# Sequential Substitutions in a Minibinder against a Periplasmic Heavy Metal Sensor

The target was a periplasmic heavy metal sensor from Betaproteobacteria. Every structure and every binding outcome described below is a model prediction; none was measured experimentally.

Target sequence: MKHSSTSCIRILALLGLASAFAADMPYAGQQTRAIKALSDQEVSDYVEGRGMGSSKAAELNHYPGPAHVLADSSRLQLTDRQKAETQSVFDAMSAVAKRSGAAIVAKEAELDALYAGGQAAPGAIKDLVTELARLQAEFRYAHLSAHLAMRTILTPEQISRYDEMRGYAAMAPSSSSSTEPAPAYQHVHH

Starting minibinder sequence: SYEALIEFLKNPNVQVMAAYAILLYNEDDKSPAAEKLKAALKKFFKDRPDNPDARKIYKEYFG

Backbone model:
Amino acid sequence: MKHSSTSCIRILALLGLASAFAADMPYAGQQTRAIKALSDQEVSDYVEGRGMGSSKAAELNHYPGPAHVLADSSRLQLTDRQKAETQSVFDAMSAVAKRSGAAIVAKEAELDALYAGGQAAPGAIKDLVTELARLQAEFRYAHLSAHLAMRTILTPEQISRYDEMRGYAAMAPSSSSSTEPAPAYQHVHH
Amino acid sequence: SYEALIEFLKNPNVQVMAAYAILLYNEDDKSPAAEKLKAALKKFFKDRPDNPDARKIYKEYFG
């Protein structure tokens, strides 16, 4: 149909133009968030103490995480002792991560509210972001130290199996390695 | 500042989990300013009777 052909051409041009606009407008739509700096998923992840990629330095260098180890305990053939020790590591990590995660959300809400209310001042903002940096360090260390502890609980064979199950032992794709789609702009912090 | 958080809680887009984080972070503060914040949090959760999480939090901390 002629209308469909013309629409296809316009759609392709609009998609190309939309890609350029998305690259130039990375925050578009986020202005309606209650906490502009945090997505709904990030708020949920912080409150639940989820790692959010904060432990990649450990996870991707053969230091398994306690959460995934517990989830796969039978496939990893954990002994009852290893399971109990892993649960203890997870509980300690989770307590610190949930507490610091809730504090991060509360401080981000406070920071947002100061700007939104016209109450932002240099000293108050500096104090808030300094405290946020300390809380982020606490959150990340809770996860990294839990991964460190897991190396003392698991055998090398279990660690190797963990890496296989997680896909870390796989050969790199040989063609057009899928560039991590979109990690460059929308989800990459820098 | 507790006043900034009280104003924040008036935003209709505030998630229940964000309000819960504010409650948890401040739950042990007994100051008059913290009591005003807790009163605003109590109202926030009470005003959301159709949200199961808001009902649980209200019952646990204010009920």

## Ala18 to Glu

The first candidate changed binder Ala18, on helix 2, to Glu. It ranked far worse than the starting design, which remained the running best. Ala18 had made only slight contact with target Ile35, Val43 and Val105. With Glu in its place, the model gave no reliable placement of the binder, so there were no new contacts to interpret. A plausible inference is that a larger, charged side chain was poorly suited to this mostly hydrophobic spot in the starting sequence.

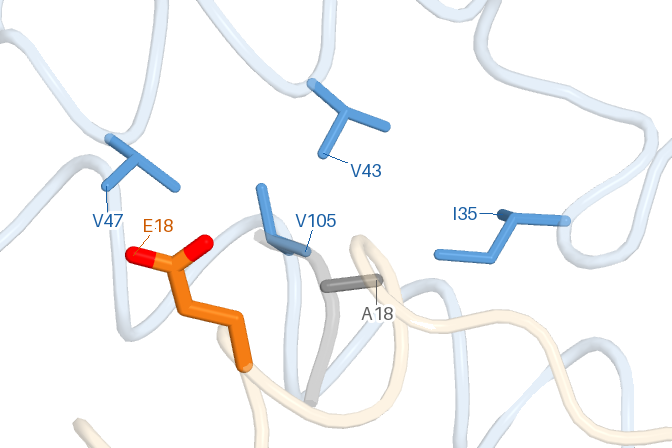
Binder Ala18 to Glu, with the old side chain in gray, the new one in orange and target Ile35, Val43, Val47 and Val105 in blue; the variant is laid onto the earlier design's pose. Throughout, dashed lines are the polar contacts of just the one model drawn; the text goes by what most predictions agree on, which may be fewer bonds.

## Gln15 to Arg

The next candidate replaced Gln15, in a binder loop, with Arg. This substitution was predicted to be beneficial, and Arg15 was carried forward. Gln15 had hydrogen-bonded to target Asp40 and packed against Asp40 and Val43. Arg15 kept its contact with Asp40 and formed a salt bridge there, while the packing on Val43 was lost. The gain may reflect the attraction between a positive side chain and a negative one.

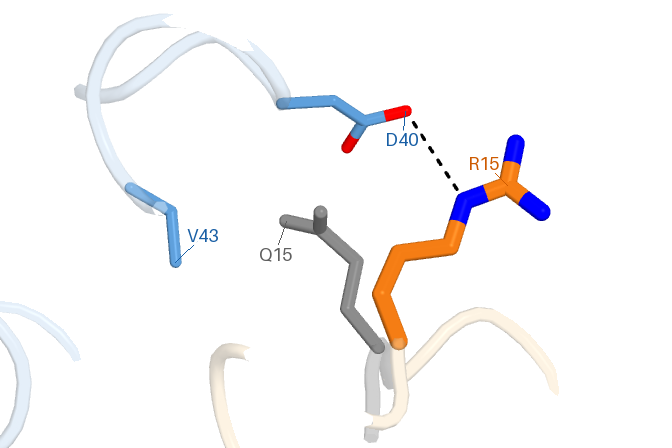
Binder Gln15 to Arg, shown with target Asp40 and Val43.

## Ala18 to Glu, with Arg15 present

Ala18 to Glu was then tried again, now on the design carrying Arg15. The candidate was far less likely to bind than the running best, by the model, and was not kept. This time a pose could be read, but it differed from that of the running best. Glu18 lay against target Val47 and close to target Glu48. Two negative charges near each other would be expected to repel, which offers one likely reason for the poor ranking.

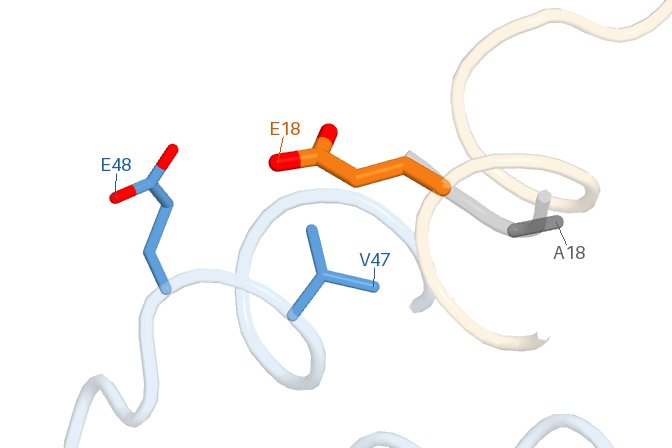
Binder Ala18 to Glu, with the old binder laid onto the new pose and target Val47 and Glu48 drawn.

## Ala18 to Glu, Tyr20 to Leu and Asn26 to Ala

Three substitutions on helix 2 were combined in this candidate: Ala18 to Glu, Tyr20 to Leu and Asn26 to Ala. Together they ranked better than the running best, and all three were carried forward. Glu18 now packed against target Ile35 and Val43. Leu20 only grazed Val47, where Tyr20 had packed more fully, and residue 26 had no steady target contact before or after. Elsewhere, binder Leu5 gained packing on Ala106 and Tyr25 gained a hydrogen bond to Lys107, while binder Ala21 and Leu24 lost their packing on Ala102.

Since Glu18 alone had ranked far worse on the same background, the changes at 20 and 26 evidently altered its predicted effect. Which of the two mattered was not isolated.

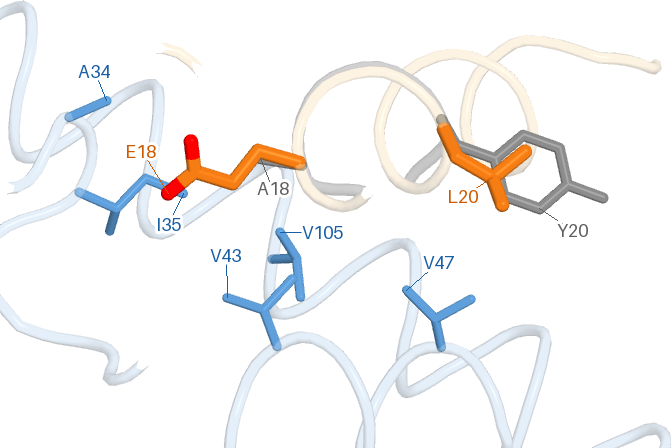
Binder Ala18 to Glu and Tyr20 to Leu, shown with target Ala34, Ile35, Val43, Val47 and Val105.

## Glu18 to Asp, Ala21 to Gly and Ile22 to Leu

Three neighboring helix 2 residues were changed next: Glu18 to Asp, Ala21 to Gly and Ile22 to Leu. The set was predicted to be neutral, and the running best was retained. The shorter Asp18 still packed on target Ile35 but no longer on Val43. Gly21 made only slight contacts with Val47, Ala102 and Val105, whereas Ala21 had packed on Val105; Leu22 stayed against Ala106. Binder Leu20 gained packing on Val47 and Tyr25 on Ala102, while Leu5 lost Ala109. These gains may have offset the losses, though the separate effects cannot be told apart.

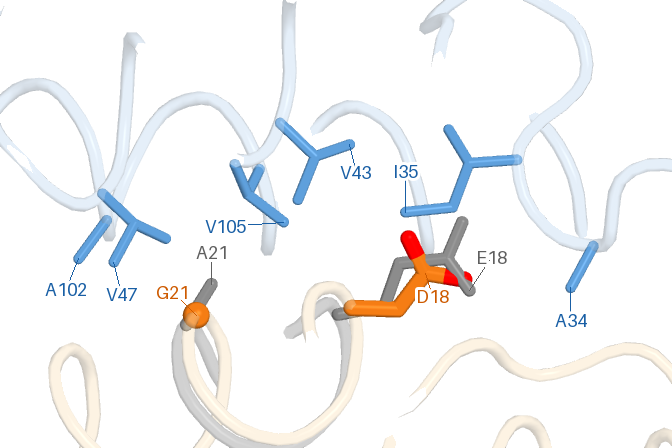
Binder Glu18 to Asp and Ala21 to Gly, shown with target Ala34, Ile35, Val43, Val47, Ala102 and Val105.

## Glu27 to Leu

A single substitution on helix 2 followed, Glu27 to Leu. It was predicted to be strongly deleterious and was not adopted. Glu27 had no steady contact with the target, and the Leu27 candidate gave no reliable pose. The contacts therefore do not explain the result. They show only that a residue outside the interface can still matter greatly to the prediction.

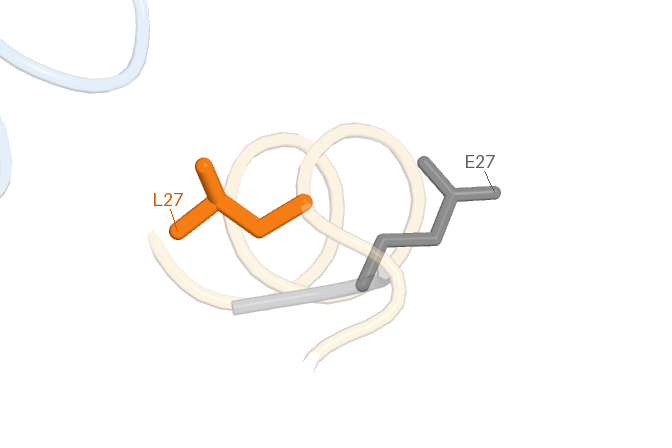
Binder Glu27 to Leu, with the variant laid onto the earlier design's pose; no target residue lies close enough to be drawn.

## Arg15 to Thr

Loop position 15 was revisited with Arg15 to Thr. The candidate ranked better than the running best, and Thr15 replaced Arg15 from here on. The salt bridge to target Asp40 disappeared, leaving only a slight touch from the shorter, uncharged Thr. At the same time, binder Met17 gained packing on target Val43. That added hydrophobic contact may have helped, but the contacts do not fully account for the improvement. In this background, at least, the salt bridge was not needed for a good ranking.

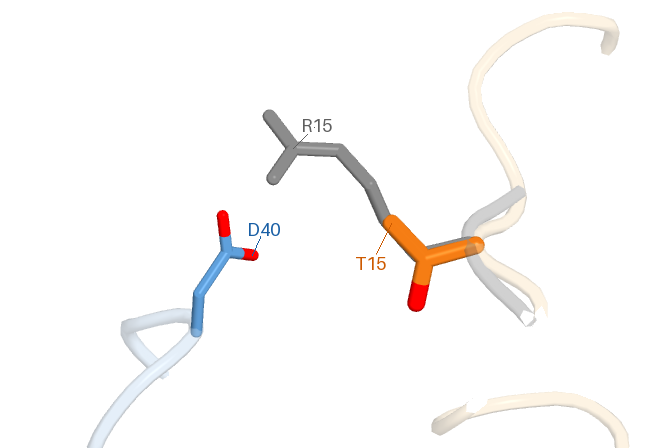
Binder Arg15 to Thr, shown with target Asp40.

## Tyr25 to Phe

On helix 2, Tyr25 was changed to Phe, which removes a single hydroxyl group. The model predicted a neutral effect, and Tyr25 was retained. Tyr25 had packed on target Ala103 and Ala106 and hydrogen-bonded to Lys107. Phe25 lost the hydrogen bond but kept the packing and also lay against Lys107. The shared aromatic ring probably supplies most of what this position contributes.

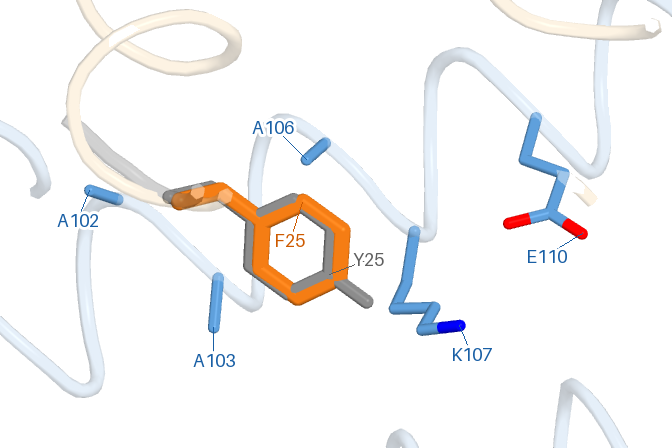
Binder Tyr25 to Phe, shown with target Ala102, Ala103, Ala106, Lys107 and Glu110.

## Glu18 to Gln

Glu18 to Gln removed the negative charge while nearly preserving the size of the side chain. The candidate ranked about level with the running best, which was left unchanged. Both residues packed against target Ile35 and Val43. The charge itself therefore seems to matter little here, at least when a polar side chain of similar size takes its place.

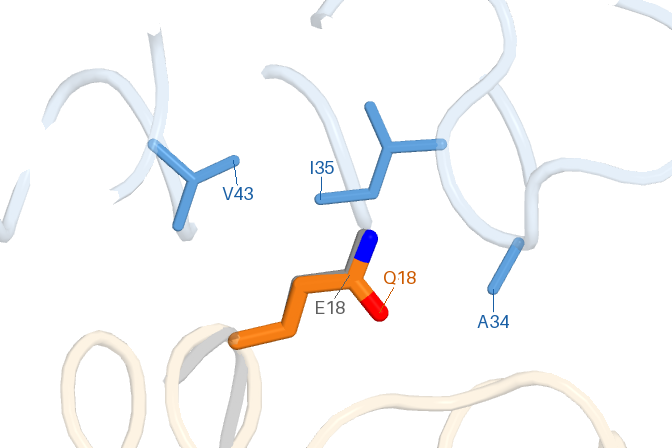
Binder Glu18 to Gln, shown with target Ala34, Ile35 and Val43.

## Ala4 to Ser, Phe8 to Ile and Glu18 to Lys

This candidate joined two helix 1 substitutions, Ala4 to Ser and Phe8 to Ile, with Glu18 to Lys on helix 2. It ranked far worse, and none of the three was kept. Beforehand, Ala4 had lightly touched target Glu110 and Ala113, Phe8 had packed on Ala34, Ile35 and Ala109, and Glu18 had packed on Ile35 and Val43. No reliable pose was predicted afterward. Losing the aromatic ring of Phe8 may have contributed, but no candidate tested these changes separately, so the blame cannot be assigned.

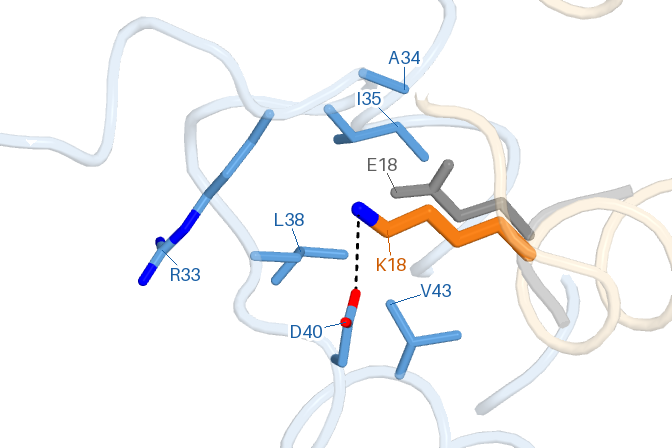
Binder Glu18 to Lys, shown with target Arg33, Ala34, Ile35, Leu38, Asp40 and Val43.

## Leu5 to Lys

Leu5, on helix 1, was replaced by Lys. The candidate was far less likely to bind, by the model, and Leu5 stayed. Leu5 had packed on target Ala106, Ala109 and Glu110. Lys5 formed a salt bridge with Glu110 but lost the packing on both alanines. Contacts also disappeared elsewhere: binder Asn11 with Ala34, Met17 with Val43 and Ile22 with Ala106. The likely lesson is that one charge pair did not repay the hydrophobic packing given up.

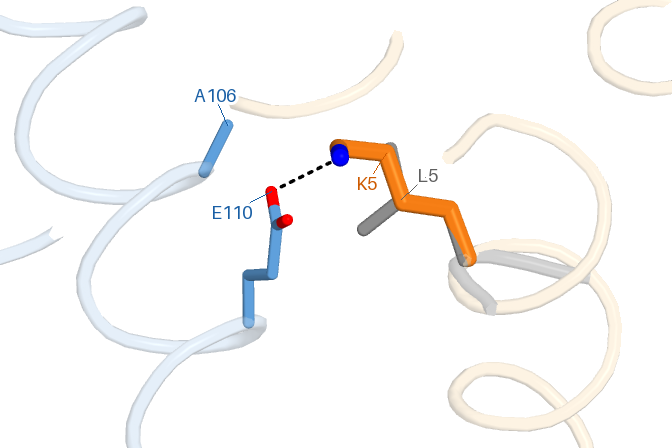
Binder Leu5 to Lys, with the old binder laid onto the new pose and target Ala106 and Glu110 drawn.

## Glu18 to Leu

At position 18, Glu was next exchanged for Leu. This was predicted to be strongly deleterious, and Glu18 was retained. Leu18 packed on the same target residues, Ile35 and Val43. Binder Asn13 gained packing on Ala34, but Val14 lost its own contact there and Ile22 lost Ala106. Those losses may have contributed, yet they seem modest beside so large a drop, which the contacts leave largely unexplained.

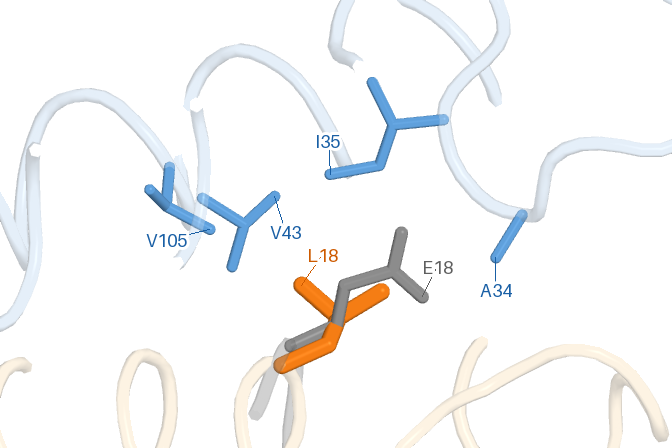
Binder Glu18 to Leu, shown with target Ala34, Ile35, Val43 and Val105.

## Glu18 to Ile

Glu18 to Ile tested another hydrophobic side chain, one of the same size as Leu but differently branched. It ranked about the same as the running best, so Glu18 remained. Ile18 kept the packing on target Ile35 and Val43, and binder Asn13 gained packing on Ala34. Hydrophobic character alone thus cannot explain the result with Leu18.

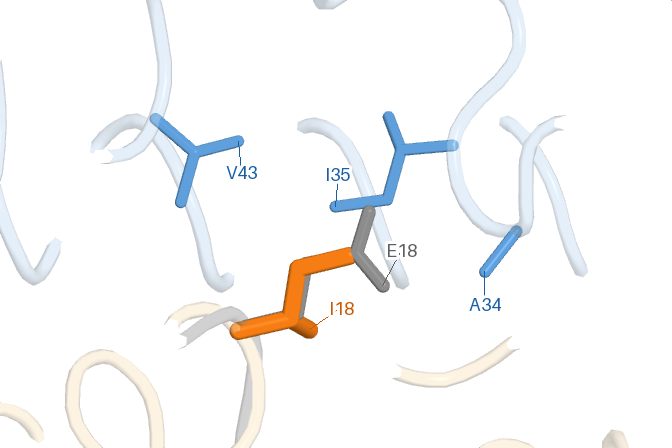
Binder Glu18 to Ile, shown with target Ala34, Ile35 and Val43.

## Met17 to Lys

Met17, on helix 2, was changed to Lys. The substitution was predicted to be neutral and was not carried forward. Met17 had packed on target Val43 and Val47. Lys17 kept both contacts, added Ser44 and formed a salt bridge with target Glu48. Its long chain could probably preserve the packing while its charge reached an acidic partner, although this brought no predicted gain.

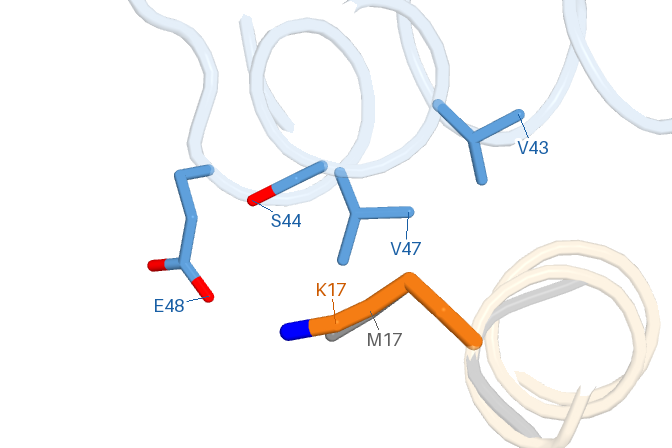
Binder Met17 to Lys, shown with target Val43, Ser44, Val47 and Glu48.

## Leu5 to Ile

Finally, Leu5 on helix 1 was changed to Ile. The candidate ranked about level with the running best, and Leu5 was kept. Ile5 still packed on target Ala106 and Glu110 but lost Ala109. Retaining a hydrophobic side chain of equal size was apparently enough to hold the ranking.

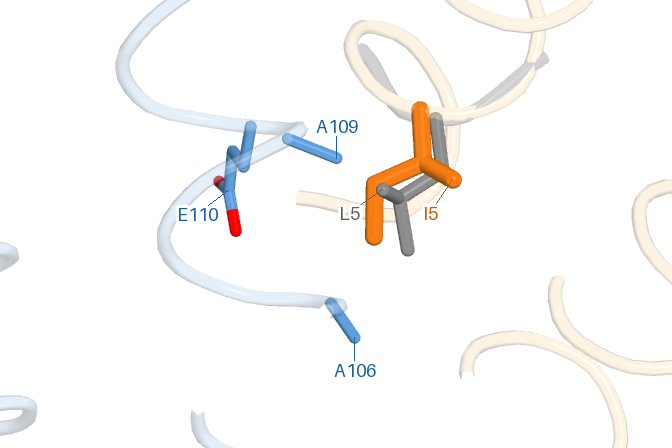
Binder Leu5 to Ile, shown with target Ala106, Ala109 and Glu110.

## The Final Design

The overall best was the design reached with Arg15 to Thr. It differed from the start by Thr15, Glu18, Leu20 and Ala26, and it ranked far better than the starting design.

Final binder sequence: SYEALIEFLKNPNVTVMEALAILLYAEDDKSPAAEKLKAALKKFFKDRPDNPDARKIYKEYFG

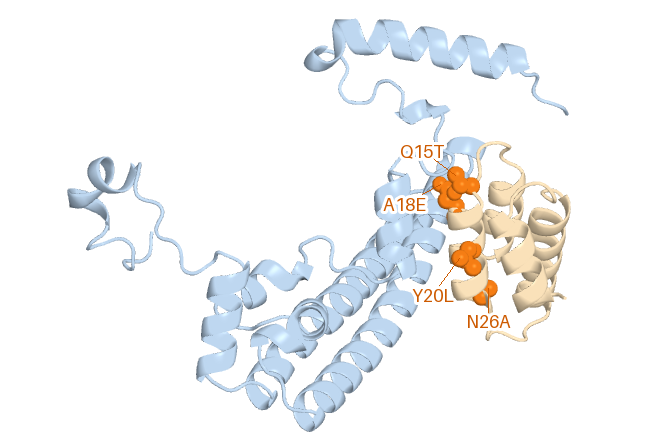
The whole final complex, with the target in pale blue, the binder in pale orange and the side chains that differ from the start as orange spheres.

## What This Target Wants from a Binder

The predictions favor a largely hydrophobic interface. Position 5 should carry a hydrophobic side chain against target Ala106 and Glu110: Leu and Ile ranked alike, while Lys ranked far worse despite its salt bridge. Position 25 suits an aromatic ring beside Ala103 and Ala106, with the hydroxyl of Tyr optional. Phe8 packs on Ala34, Ile35 and Ala109 and is prudent to keep, although its replacement was tested only alongside other changes.

Position 17 accepts either Met or Lys over Val43 and Val47. At position 15, Thr ranked better than Arg, so a salt bridge to Asp40 is not essential. Position 18 depends on context: Glu was favored only alongside Leu20 and Ala26, after which Gln and Ile served equally well and Leu did not. The predictions also advise against trading buried packing for a lone charge pair, placing a negative charge near target Glu48, or putting Leu at position 27, even though that residue does not touch the target.